# Reading a nanobody interface on an acyl carrier protein, one substitution at a time

The surface covered here is a greasy strip of helix beside a loop crowded with acidic side chains, so a binder must satisfy both oil and charge. The target is an acyl carrier protein from Saccharopolyspora (the sequence may be one domain of it), and the binder is a nanobody. Every structure and every change in binding described below is computed; none has been measured.

Target sequence: MTEAIPREIDARLAEFVRSQWRDDSTLVEVGIDSLTAVRIVVGLLPDDDAEIDAARLGGIRTVGQFRQWLRDLLSEQAGVAR

Starting nanobody: QVQLQESGGGLVQPGGSLRLSCAASGSSGYLISMGWYRQTPGNQRELVATISIVGRIKYADSLKGRFTISRENAENTVYLQMNSLKPEDTAIYYCKYKALYIGSPSQTYWGQGTQVTVSS

On the target, Ser34, Leu35, Val38, Arg39 and Val42 line the helical strip, while Asp47, Asp48, Asp49 and Glu51 make the neighbouring loop acidic. The loop continues through Ile52 to Ala54 and Ala55, with Leu57 just beyond.

In the starting model, the binder's Tyr30, Ile32, Ile53 and Val54 lie against the helix. Its Arg56, Lys58 and Lys96 form salt bridges with Asp48, Asp47 and Asp49 respectively. The CDR3 loop supplies Leu100, which packs on the target's Ile52 and Ala54, and a run of backbone hydrogen bonds to those same two residues. This design is the first parent.

## Step 1: Val54Tyr + Leu100Tyr

Q: Val54 sits in CDR2 and Leu100 in CDR3, both nonpolar. What happens when each becomes a larger, partly polar tyrosine?

A: The pair underperforms the parent by a wide margin in silico, and the parent stays. Val54 had packed on the target's Arg39 and Val42, and Leu100 on Ile52 and Ala54. Neither tyrosine is placed confidently in the model, so the contacts cannot explain the drop, nor can the pair show which substitution causes it.

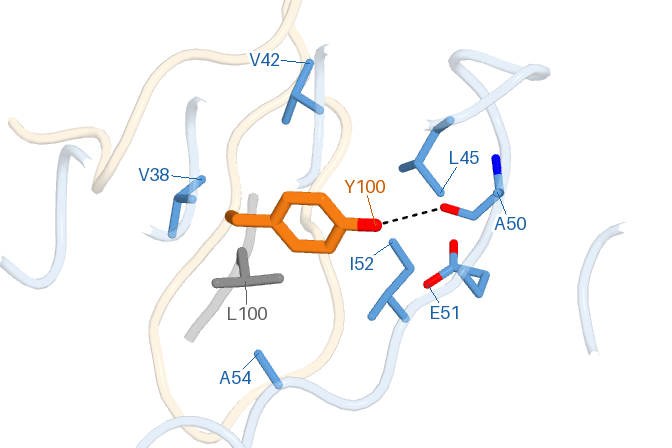
Close-up of Leu100Tyr near the target's Val38, Ile52 and Ala54, with the old side chain in gray, the new one in orange and the target's residues in blue. Each close-up shows one of several predicted models, with close polar atoms joined by dashes; the discussion ignores those that don't recur across predictions.

## Step 2: Ser52Gln + Lys98Tyr

Q: Against the same parent, CDR2 gains a longer polar side chain while CDR3 trades a positive charge for an aromatic ring. Is that a good exchange?

A: This double substitution ranks lower, and the parent is kept. Gln52 packs on the target's Val42 and Asp48 and hydrogen-bonds to Asp48, where Ser52 made only slight contact. Lys98 had reached the backbone of Asp49 and Ala50; Tyr98 keeps only the Ala50 bond and packs there. Ile53 also loses both its contacts, with Arg39 and Val42. Giving up a positive charge beside an acidic loop may be part of the cost, but the two effects are not separated.

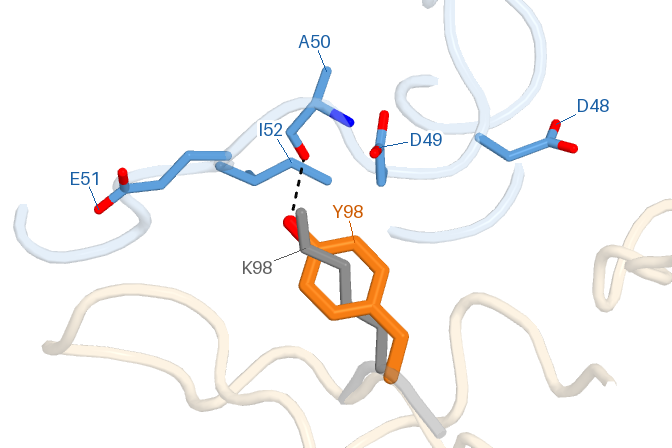
Close-up of Lys98Tyr beside the target's Asp48, Asp49 and Ala50.

## Step 3: Ser104Gly

Q: Still on the starting design, what if Ser104, in CDR3, loses its side chain altogether?

A: Ser104Gly outperforms the parent in silico and becomes the new parent. The listed contact does not change: the backbone of residue 104 hydrogen-bonds to the backbone of the target's Ala54 before and after. The contacts therefore leave the gain unexplained, beyond showing that the serine side chain had no recorded role of its own.

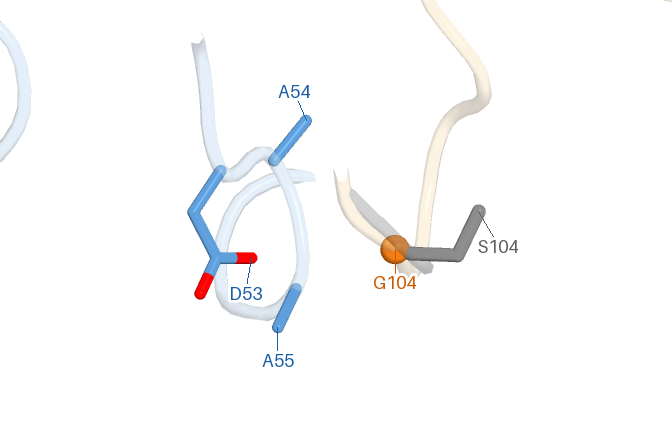
Close-up of Ser104Gly beside the target's Asp53, Ala54 and Ala55.

## Step 4: Leu100Tyr

Q: In the Gly104 parent, Leu100Tyr now appears alone. How does it fare without a partner?

A: It is predicted to be strongly damaging, and the parent remains. Leu100 packs on the target's Val38, Ile52 and Ala54, all nonpolar, whereas Tyr100 again has no reliable position in the model. A bulkier side chain with a polar hydroxyl probably suits this greasy site poorly. The substitution is thus enough by itself for a large predicted loss, although Val54Tyr from the first step is still unjudged.

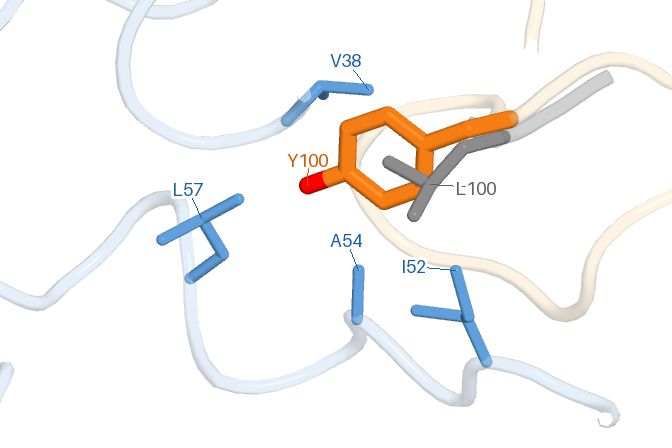
Close-up of Leu100Tyr beside the target's Val38, Ile52, Ala54 and Leu57.

## Step 5: Leu100Gly + Ser106Phe

Q: With the parent unchanged, one CDR3 position is emptied and another is filled with an aromatic ring. Can the second make up for the first?

A: Predicted affinity falls far below the parent's, so the parent stands. Gly100 has no lasting contact with the target, which abandons the packing on Val38, Ile52 and Ala54. Phe106 packs on Ile52 and Ala54 but loses the hydrogen bonds Ser106 made to Ile52's backbone. Gly104's bond to Ala54 goes too, while Lys98 gains one to the backbone of Asp48. Losing nonpolar bulk at 100 likely hurts, though the pair cannot apportion the blame.

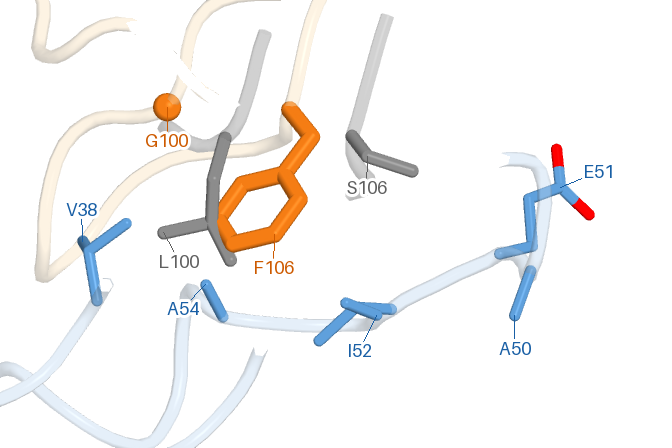
Close-up of Ser106Phe and Leu100Gly beside the target's Val38, Glu51, Ile52 and Ala54.

## Step 6: Tyr30Trp + Gly103Phe

Q: The same parent now receives two large aromatics, one in CDR1 and one in CDR3. Does more ring surface help?

A: The pair ranks much lower, and the parent is retained. Tyr30 packs on the target's Ser34, Leu35 and Val38; Trp30 keeps only Ser34 and Val38. Phe103 packs on Gly58 but forfeits Gly103's backbone bond to Ala54, and Ile102 comes away from Leu57. Added size may be disturbing a close fit, but neither substitution can be singled out.

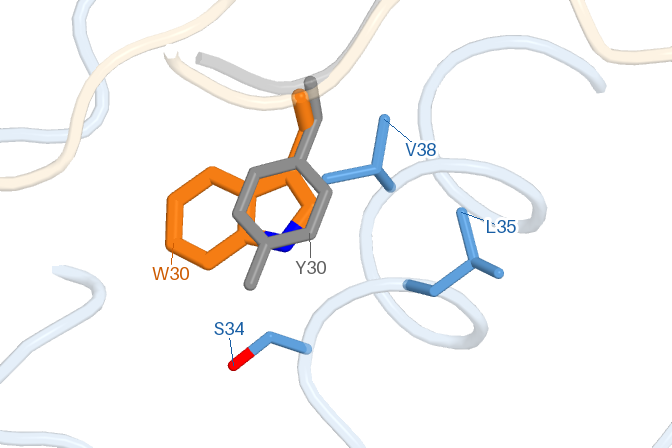
Close-up of Tyr30Trp beside the target's Ser34, Leu35 and Val38.

## Step 7: Gly104Glu

Q: What does a negative charge do at position 104 of the parent, where glycine now sits?

A: Gly104Glu is predicted to weaken binding, and Gly104 stays in the parent. The backbone bond to the target's Ala54 disappears, leaving Glu104 with faint contacts to Ile52, Ala54 and Ala55. Ser106 also stops packing on Ile52. An acidic side chain is plausibly unwelcome beside a loop that already holds several acids.

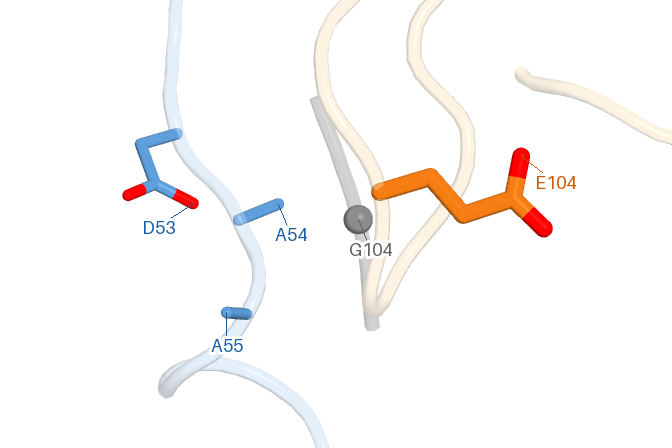
Close-up of Gly104Glu beside the target's Asp53, Ala54 and Ala55.

## Step 8: Ile53Val

Q: In CDR2 of the same parent, Ile53 becomes valine, a slightly smaller nonpolar residue. Does the trim matter?

A: Hardly: the substitution is predicted to be tolerated, level with the parent, which is kept. Ile53's backbone hydrogen-bonds to the target's Arg39 while its side chain packs on Val42. Val53 loses that bond but packs on both Arg39 and Val42. Similar nonpolar character may explain the near-equal result.

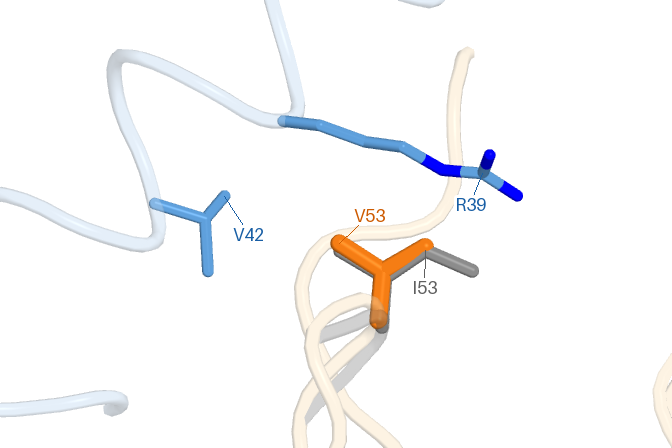
Close-up of Ile53Val beside the target's Arg39 and Val42.

## Step 9: Ser52Asn

Q: Position 52 in CDR2 comes up again, this time alone and with asparagine. Is a compact amide better than serine?

A: Ser52Asn is predicted to be advantageous and is carried into the new parent. Ser52 only grazed the target's Val42 and Asp48; Asn52 packs on both and hydrogen-bonds to Asp48. A polar amide beside an acidic side chain is a sensible match. Gln52 showed the same contacts within a lower-ranked pair, so its own effect remains unknown.

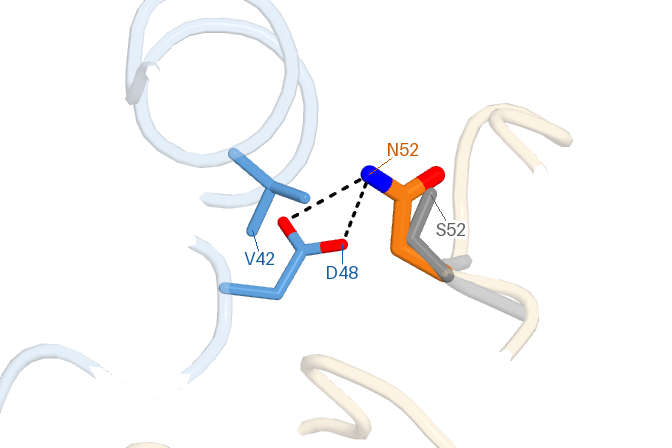
Close-up of Ser52Asn beside the target's Val42 and Asp48.

## Step 10: Gly104Arg + Pro105Gly

Q: The Asn52 parent now takes two neighbouring CDR3 substitutions, adding a positive charge and removing a proline. What is the joint effect?

A: Together they rank higher than the parent and replace it. Gly104's backbone bonded to the target's Ala54; Arg104's backbone bonds to both Ala54 and Ala55. Position 105 touches the target only lightly in either form, and Lys98 gains a bond to the backbone of Asp48. The extra hydrogen bonds fit the predicted gain, but it belongs to the pair, not to either substitution.

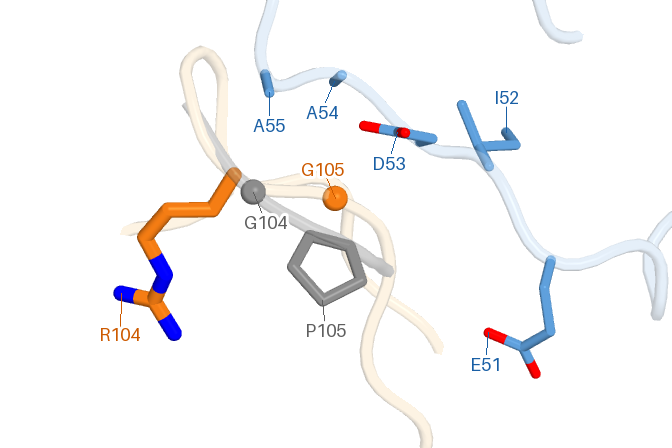
Close-up of Gly104Arg and Pro105Gly beside the target's Ile52, Asp53, Ala54 and Ala55.

## Step 11: Ser106Phe

Q: Ser106Phe returns, now alone in the Arg104, Gly105 parent. Can an aromatic ring replace a small hydroxyl here?

A: No; predicted affinity falls steeply, and the parent holds. Ser106 hydrogen-bonds to the target's Glu51 and, through both side chain and backbone, to the backbone of Ile52. Phe106 merely packs on those two residues, and Arg104 loses both its backbone bonds. A side chain that cannot hydrogen-bond is probably a poor substitute at this polar spot.

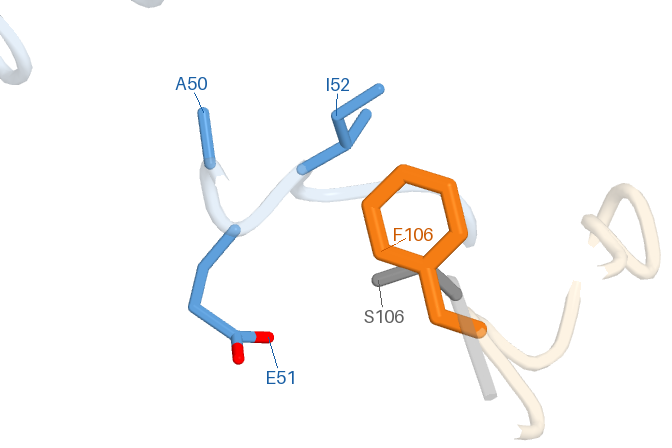
Close-up of Ser106Phe beside the target's Ala50, Glu51 and Ile52.

## Step 12: Tyr30Phe + Gly103Pro

Q: The parent's CDR1 tyrosine loses its hydroxyl while a CDR3 glycine becomes proline. Does the interface absorb both?

A: The combination underperforms the parent in silico and is not carried forward. Phe30 keeps all of Tyr30's packing on the target's Ser34, Leu35 and Val38. Pro103's backbone bonds to Ala55 instead of Ala54, and contacts fade nearby: Leu100 with Ala54, Ile102 with Ser34, and Arg104 with Ala54. The disruption lies in CDR3, which casts suspicion on proline without proving it.

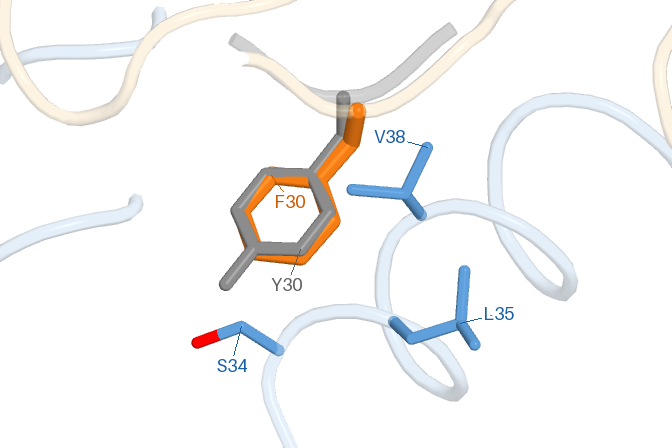
Close-up of Tyr30Phe beside the target's Ser34, Leu35 and Val38.

## Step 13: Arg104Pro

Q: What if proline instead takes position 104 of the parent, on its own?

A: This substitution ranks lower, so Arg104 remains. Both of Arg104's backbone bonds, to the target's Ala54 and Ala55, are gone, and Pro104 finds no stable contact. Gly103 picks up a bond to Ala55, but Leu100 leaves Ala54 and Ile102 leaves Ser34. Proline's backbone has less capacity for hydrogen bonding, a likely handicap where the backbone does the work.

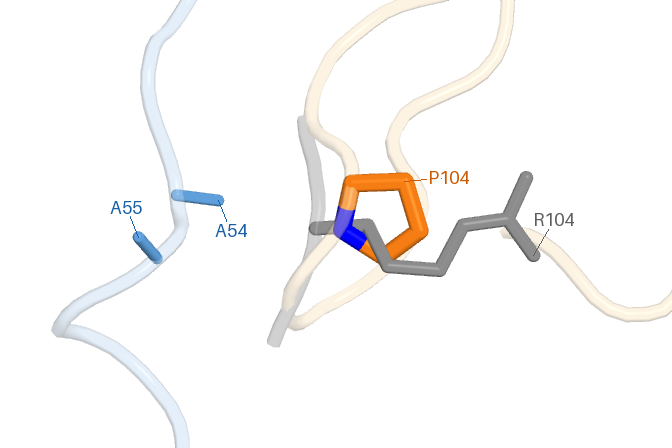
Close-up of Arg104Pro beside the target's Ala54 and Ala55.

## Step 14: Gly103Asp + Thr108Glu

Q: Two acidic residues enter CDR3 of the same parent. How do they sit with this target?

A: They are jointly predicted to be damaging, and the parent is unchanged. Asp103 keeps the backbone bond to the target's Ala54 and its side chain adds one to the backbone of Gly58. Glu108, however, brings negative charge close to Asp49, where Thr108 had no regular contact. Arg104's bond to Ala55 is also lost. Repulsion between like charges is a reasonable suspicion, but the pair leaves each share open.

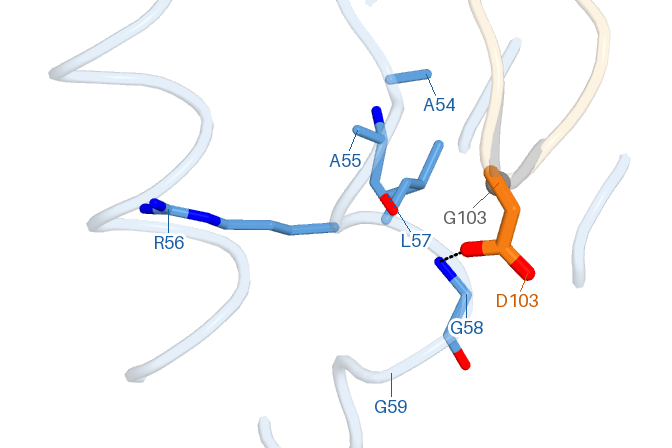
Close-up of Gly103Asp beside the target's Ala54, Leu57 and Gly58.

## Step 15: Leu100Trp

Q: Position 100 is tried once more, with the largest nonpolar option. Could tryptophan reach further than the parent's leucine?

A: It reaches further, yet ranks far lower, and Leu100 is kept. Trp100 retains the packing on the target's Val38, Ile52 and Ala54 and adds Val41, Leu57 and Trp69. Meanwhile Tyr37 loses its hydrogen bond to Asp49, and Arg104 both its backbone bonds. The ring's bulk may be gaining contact at the expense of the surrounding fit.

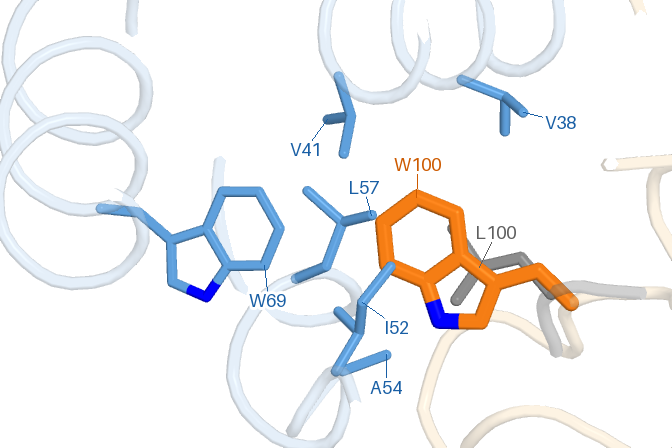
Close-up of Leu100Trp beside the target's Val38, Val41, Ile52, Ala54, Leu57 and Trp69.

## Step 16: Tyr30Val

Q: Tyr30 of the parent, in CDR1, now becomes a small nonpolar valine, tested singly. Is the aromatic ring needed?

A: Apparently not: Tyr30Val performs on a par with the parent in silico, and the parent stays in place. Val30 packs on the same target residues, Ser34, Leu35 and Val38. Nonpolar contact with the helix may matter more here than a ring or a hydroxyl.

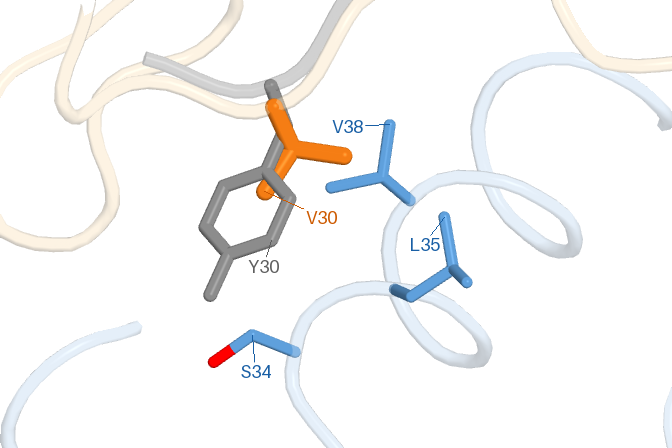
Close-up of Tyr30Val beside the target's Ser34, Leu35 and Val38.

## Step 17: Val54Leu

Q: In CDR2, Val54 gives way to a somewhat larger nonpolar leucine. Does the parent benefit?

A: Predicted affinity is essentially level, so Val54 is retained. In this parent Val54 packs on the target's Arg39; Leu54 packs on Arg39 and Val42. Against that, Leu100 gives up its contact with Ala54. The small gain and loss may roughly cancel.

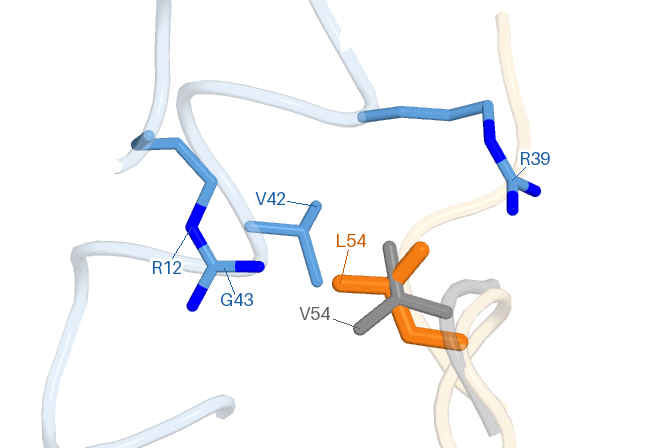
Close-up of Val54Leu beside the target's Arg39 and Val42.

## Step 18: Arg104Ser

Q: Serine returns to position 104, this time with Gly105 next to it in the parent. Is the arginine side chain missed?

A: There is no clear difference in silico, and the parent keeps Arg104. Ser104 preserves both backbone bonds, to the target's Ala54 and Ala55. That fits a position whose recorded contribution comes from its backbone, and it gives no evidence that the positive charge helps.

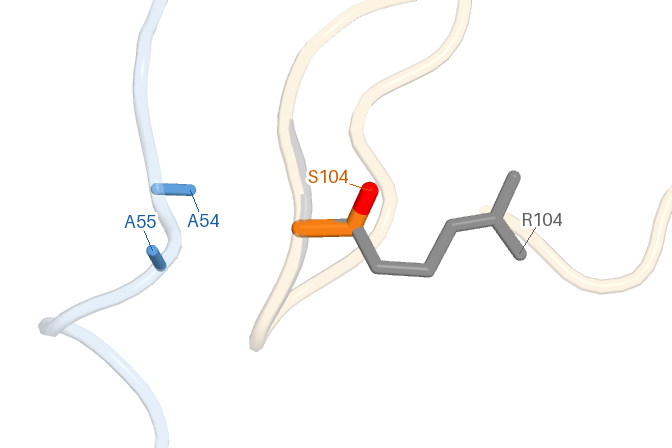
Close-up of Arg104Ser beside the target's Ala54 and Ala55.

## What this target wants from a binder

The last parent is the best design overall. It carries Ser52Asn, Ser104Arg and Pro105Gly relative to the start, and is predicted to rank far above it, with a confidently modelled interface.

Final nanobody: QVQLQESGGGLVQPGGSLRLSCAASGSSGYLISMGWYRQTPGNQRELVATINIVGRIKYADSLKGRFTISRENAENTVYLQMNSLKPEDTAIYYCKYKALYIGRGSQTYWGQGTQVTVSS

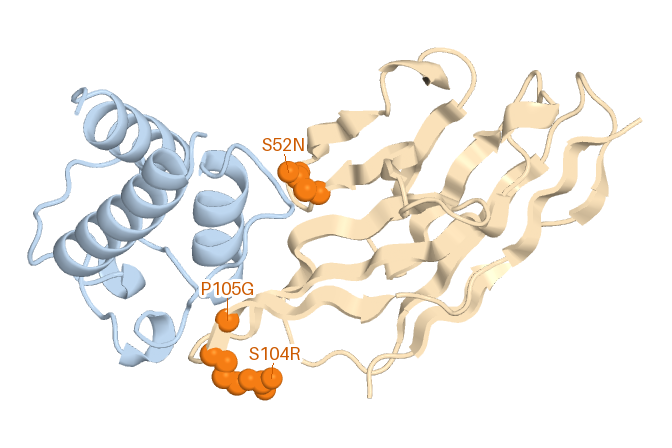
The whole final complex, with the target in pale blue, the binder in pale orange and the side chains that differ from the start as orange spheres.

The predictions favor a leucine at binder position 100, set against the target's Val38, Ile52 and Ala54. Tyrosine and tryptophan each bring a large predicted loss there, and glycine appears only in a losing pair. Around the helix, positions 30, 53 and 54 favor modest nonpolar contact and tolerate some variation: Tyr30Val, Ile53Val and Val54Leu all hold level.

Beside the acidic loop, polar and positive side chains look well suited. Asn52 reaches Asp48, and Ser106 should stay small and able to hydrogen-bond, since phenylalanine is costly there. Arg56, Lys96 and Lys98 offer matching charge, though the first two are never varied and Lys98 is replaced only as part of a pair.

Position 104 matters mainly for its backbone bonds to Ala54 and Ala55. Arginine and serine rank alike in the final setting, whereas glutamate and proline rank lower in the parents where each is tried. Gly103 is best left alone for now: phenylalanine, proline and aspartate all appear in losing pairs, so the case against each is suggestive only.

What the predictions advise against is oversized rings in the nonpolar site, added negative charge near the acidic loop, and anything that breaks CDR3's backbone bonds. More contact is not automatically better, as Leu100Trp shows.